A phenylalanine stands out from a helix of the target, with a leucine, a lysine and an isoleucine of the binder gathered around it. The target is GrpE from Bacillota, the nucleotide exchange factor of the chaperone DnaK, and the binder is a 69-residue miniprotein that lays two helices against it. Every structure and outcome here is computed, and none comes from an experiment.

Target sequence: MNRGESMAKEKKEKKVDEEVKQEETEVVEETATDSLEDKVAKLEEEVNTWKTDYYKVFADMENSKRRLEKEHQNSMKFMMQDFIEELLPVVDNFERSLNVQEPSEEIQTFLKGYQMIFDQLMAILEKNGVEAIEAQGKEFDPNFHQAVMTTNDENFDSNIVVEELQKGYKLKDRVIRASLVKVNE

Starting binder: SEMQEILEELLELLREYGERVIEILEAGDDEEAREELKEVIEEMGEAVGEKVAAFARAAREDDDDDDDD

That phenylalanine is the target's F110. Each trial makes one substitution in the binder and is compared with the baseline, the best design so far.

## Trial 1: D29H

D29, in the loop between the binder's helices, hydrogen-bonds to the target's S104. With histidine there, computed binding goes down sharply, and the binder has no reliable placement. A bulky, mostly neutral ring may be a poor substitute for a compact carboxylate as the serine's partner.

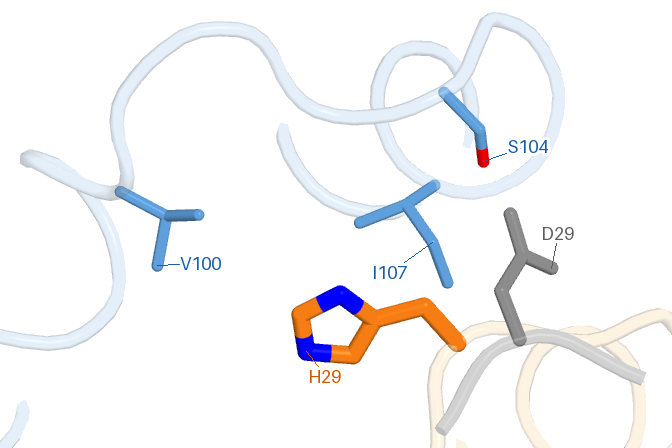
D29H, with the old side chain in gray, the new one in orange and target residues V100, S104 and I107 in blue. Throughout, dashed lines are the polar contacts of just the one model drawn; only those that persist from model to model count as bonds in the text.

## Trial 2: D29E

Glutamate keeps the charge that D29 presents to the target's S104 and adds one carbon. It comes out behind in the prediction, with an uncertain pose. The loss is smaller than with histidine, which suggests that charge helps but reach matters too.

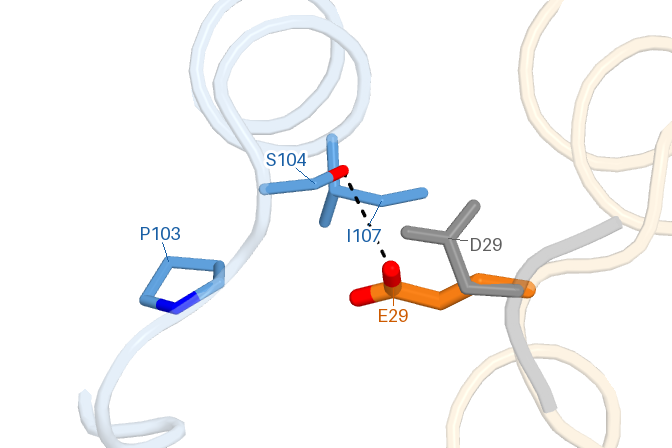
D29E beside the target's P103, S104 and I107.

## Trial 3: F55H

F55, on the binder's second helix, rests against the target's M80. Changing it to histidine sends computed binding far down. No dependable complex emerges, perhaps because a polar ring suits the greasy methionine poorly.

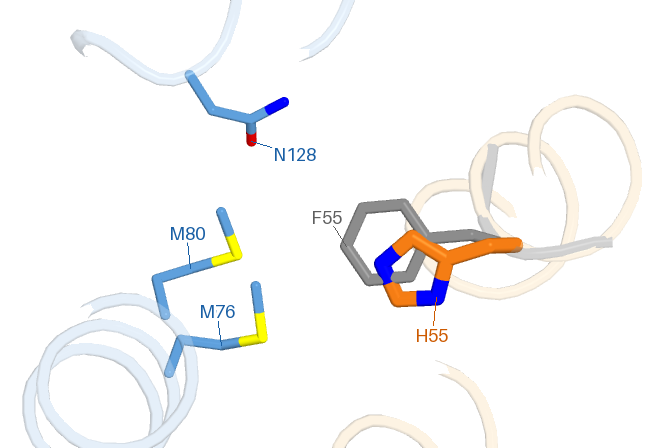
F55H laid onto the baseline pose, with the target's M76, M80 and N128.

## Trial 4: L25R

Arginine replaces L25, a first-helix residue touching the target's S97. The variant falls far behind in the prediction, and its position on the target is unclear. Although serine is polar, the space beside it may be too enclosed for a long, charged side chain.

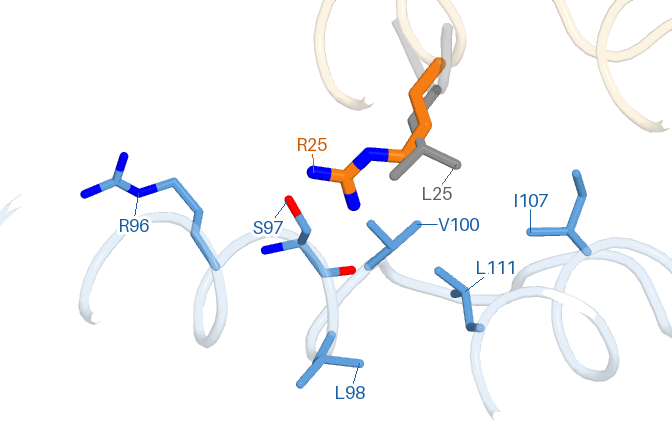
L25R laid onto the baseline pose, near the target's R96, S97, I107 and L111.

## Trial 5: V21Y

V21, a turn earlier on the same helix, meets the target's Y114 and here becomes a tyrosine itself. Computed binding drops steeply. There is no trustworthy pose to inspect, but the large ring plausibly overfills a space that fits valine.

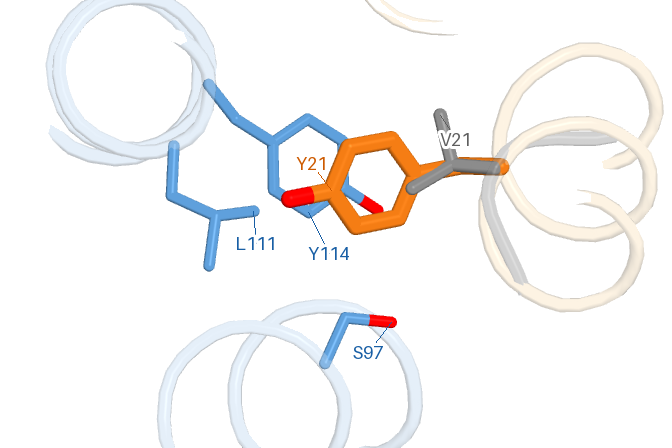
V21Y superimposed on the baseline pose, with the target's S97, L111 and Y114.

## Trial 6: R34G

R34, early in the second helix, lies against the target's E106 and forms a salt bridge with it. With glycine in its place, computed binding goes down and the pose becomes uncertain. Losing the charge pair could explain this, as could glycine's tendency to loosen helices.

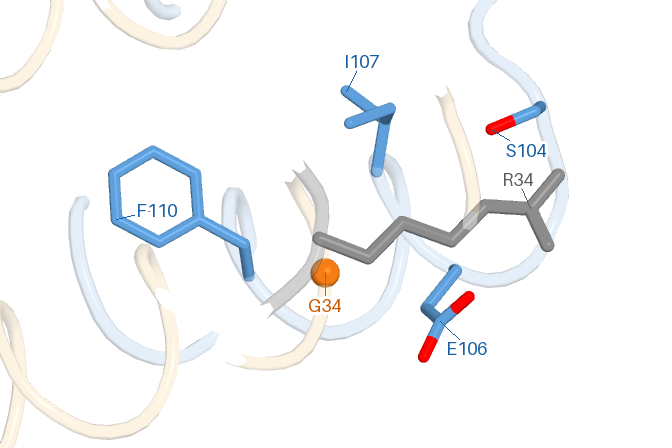
R34G with the target's S104, E106, I107 and F110.

## Trial 7: V21L

Leucine adds one carbon to V21, the binder's contact with the target's Y114. It comes out far behind in the prediction, without a settled binding mode. Since both an aromatic and an aliphatic enlargement lose, size or shape seems to be the constraint.

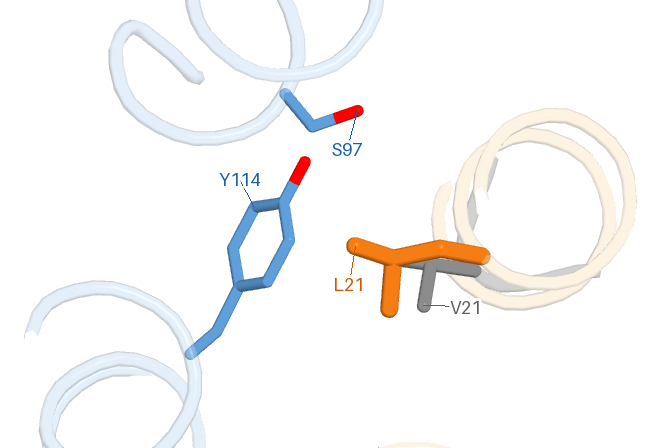
V21L next to the target's S97 and Y114.

## Trial 8: L37V

L37, on the second helix, leans on the target's F110. Shortening it to valine takes computed binding a long way down and leaves the complex ill-defined. Valine may fall short of the ring, and its branching near the backbone is also less favorable in a helix.

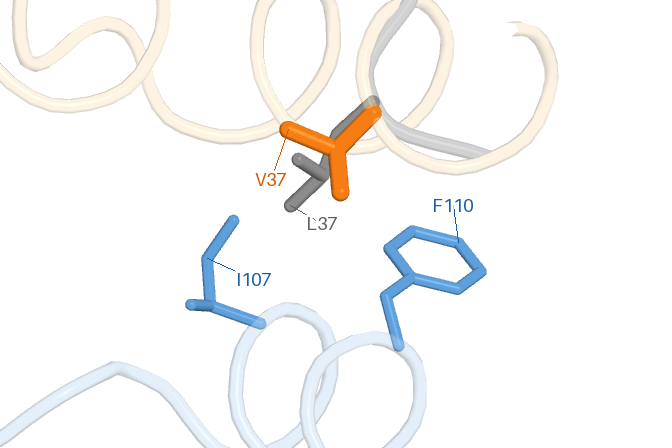
L37V laid onto the baseline pose, beside the target's I107 and F110.

## Trial 9: R34Y

Tyrosine takes the place of R34, the salt-bridge partner of the target's E106. This design lands far behind in the prediction and cannot be placed with confidence. Taken with the glycine result, it suggests that bulk cannot stand in for a flexible, positive side chain.

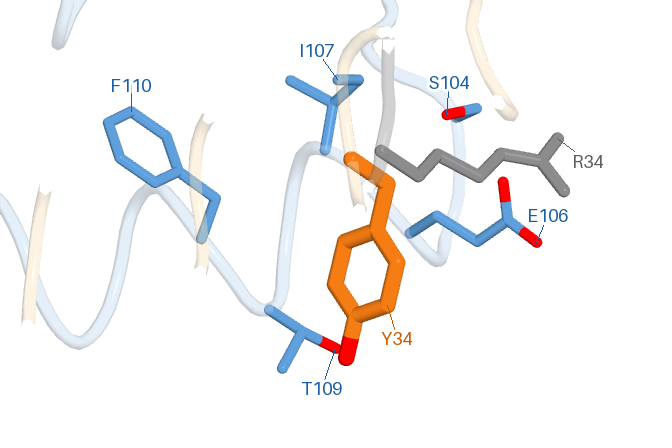
R34Y among the target's S104, E106, I107, T109 and F110.

## Trial 10: V52I

V52, on the second helix, touches the target's I124, and isoleucine extends it by one carbon. Computed binding goes up sharply. I52 keeps that contact and also reaches the target's Q120, probably filling spare room while preserving valine's branched shape. V52I joins the baseline.

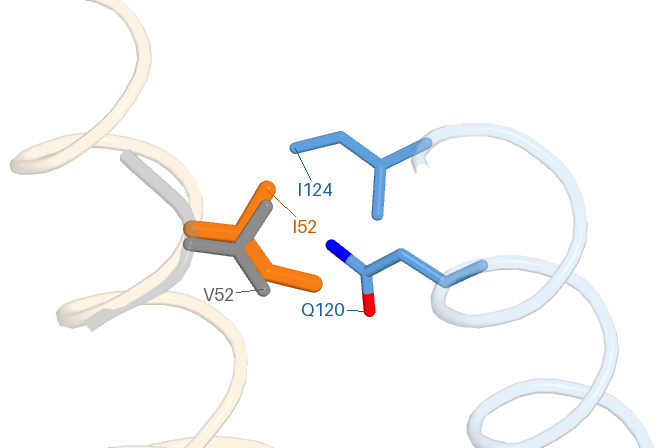
V52I with the target's Q120 and I124.

## Trial 11: D66L

Leucine replaces D66, which sits in the binder's acidic tail and has no consistent target contact in the baseline. The variant comes out ahead in the prediction. L66 settles against the target's H72, so the gain may reflect this contact, a less negative tail, or both. The baseline is now V52I/D66L.

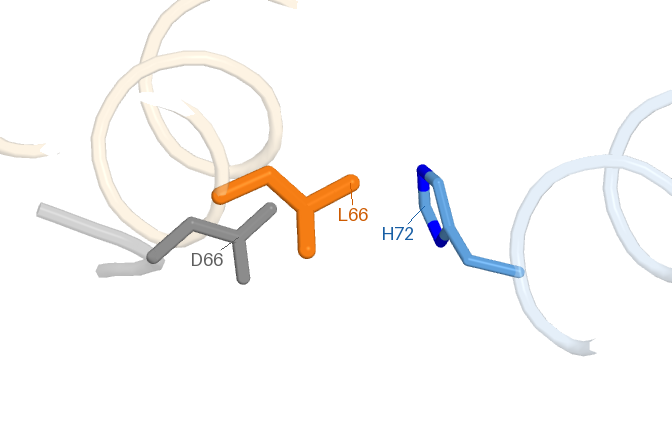
D66L beside the target's H72.

## Trial 12: K38D

K38, on the second helix, lies against the target's F110 and here becomes aspartate. Computed binding falls heavily, and no convincing pose remains. Lysine's long hydrocarbon stem can cover an aromatic ring, whereas aspartate likely loses that cover and puts negative charge near a nonpolar surface. K38 stays.

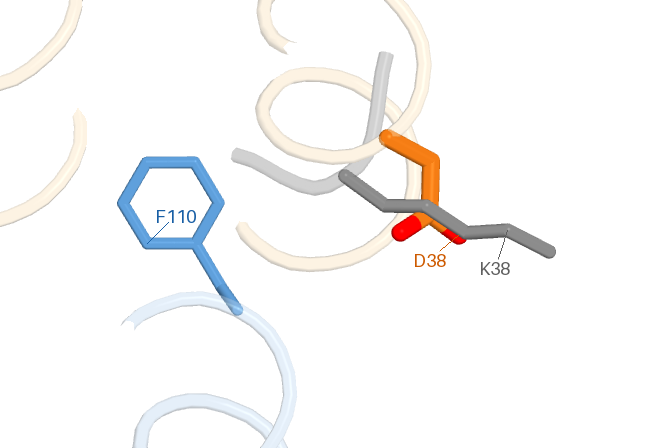
K38D next to the target's F110.

## Trial 13: A59Q

A59, late in the second helix, makes no lasting contact with the target. With glutamine there, computed binding goes up. Q59 hydrogen-bonds to the target's N128, apparently spanning a gap that alanine leaves open. The substitution is carried forward with V52I and D66L.

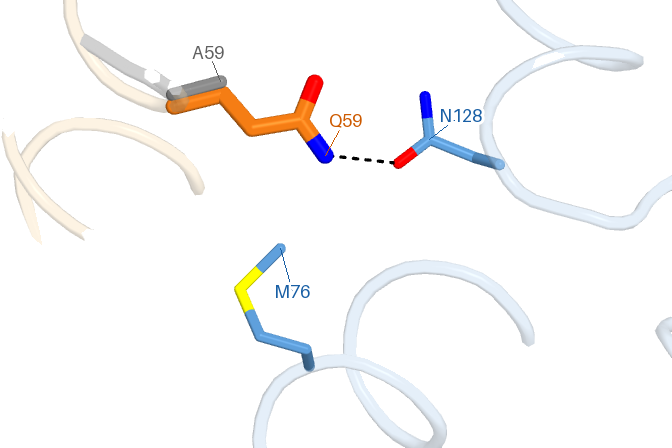
A59Q with the target's M76 and N128.

## Trial 14: F55L

In this baseline, the binder's F55 touches both M80 and I124 of the target. Replacing it with leucine puts the design behind in the prediction. L55 loses M80 and only grazes I124, although the binder's I52 regains a contact with I124. Hydrophobicity alone seems insufficient without the reach of the phenyl ring, and F55 stays.

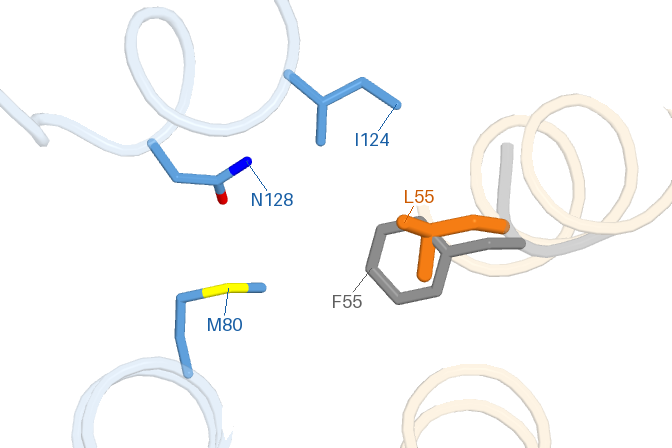
F55L among the target's M80, I124 and N128.

## Trial 15: L7H

L7, near the start of the first helix, nestles against the target's M79 and F83. Histidine in its place drives computed binding far down, with no reliable pose. The likely cost is burying polar ring nitrogens in a patch that offers them no good partners.

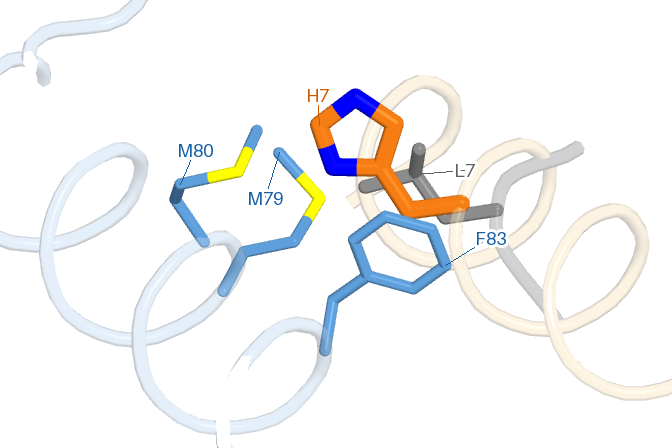
L7H laid onto the baseline pose, with the target's M79, M80 and F83.

## Trial 16: R34K

Lysine replaces R34, which now touches the target's I107 as well as pairing with E106. Computed binding is essentially unchanged. K34 keeps those contacts, salt bridge included, while the binder's D29 loses its hold on the target's S104 and I107. Set beside glycine and tyrosine, lysine suggests that a long, positive side chain is what matters here. The baseline keeps R34.

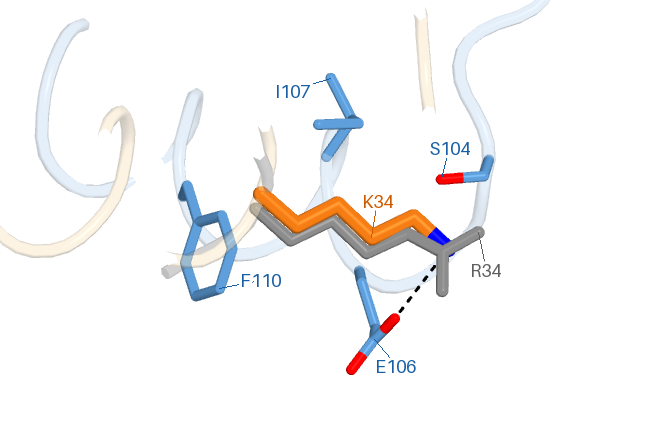
R34K with the target's S104, E106, I107 and F110.

## The final design

The best design is V52I/A59Q/D66L, which comes out far ahead of the starting binder in the prediction.

Final sequence: SEMQEILEELLELLREYGERVIEILEAGDDEEAREELKEVIEEMGEAVGEKIAAFARAQREDDDDLDDD

Its modelled interface is well defined. The contact between binder L66 and target H72 does not persist in it, so the final contacts leave the benefit of D66L unexplained.

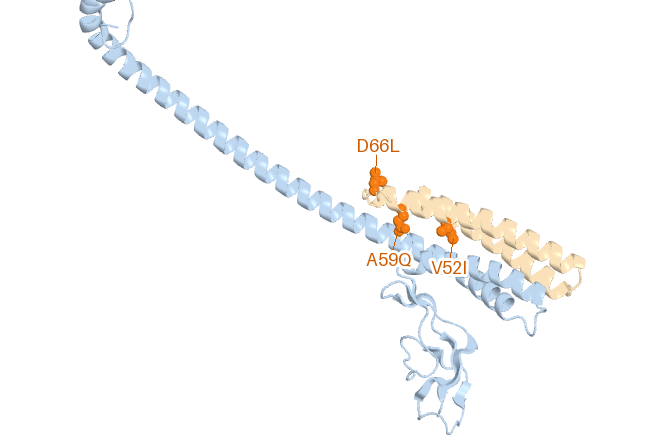
The final complex, with the target in pale blue, the binder in pale orange and the side chains of V52I/A59Q/D66L as orange spheres.

## What this target wants

The predictions favor a long, closely fitted hydrophobic face. On the binder's first helix, L7 covers the target's M79 and F83, V21 meets Y114 and L25 meets S97. On the second, L37 and the stem of K38 lie against the target's F110, isoleucine at 52 reaches Q120, and phenylalanine at 55 spans M80 and I124. The binder's M3, L10, L11, L14, I41, M44 and V48 fill out this face in the model, though no trial tests them.

Around that face, the predictions favor polar side chains of suitable length: aspartate at binder position 29 for the target's S104, arginine or lysine at 34 for E106, and glutamine at 59 for N128. In the tail, they prefer leucine to aspartate at 66.

The changes to avoid, by these predictions, are polar or charged groups at binder positions 7, 25 and 55, larger residues at 21 and 29, smaller ones at 37 and 55, a short acid at 38, and loss of the positive charge at 34. Even one carbon needs judging in its own setting: adding it to the valine at 52 raises computed binding sharply, while going from valine to leucine at 21 sharply lowers it.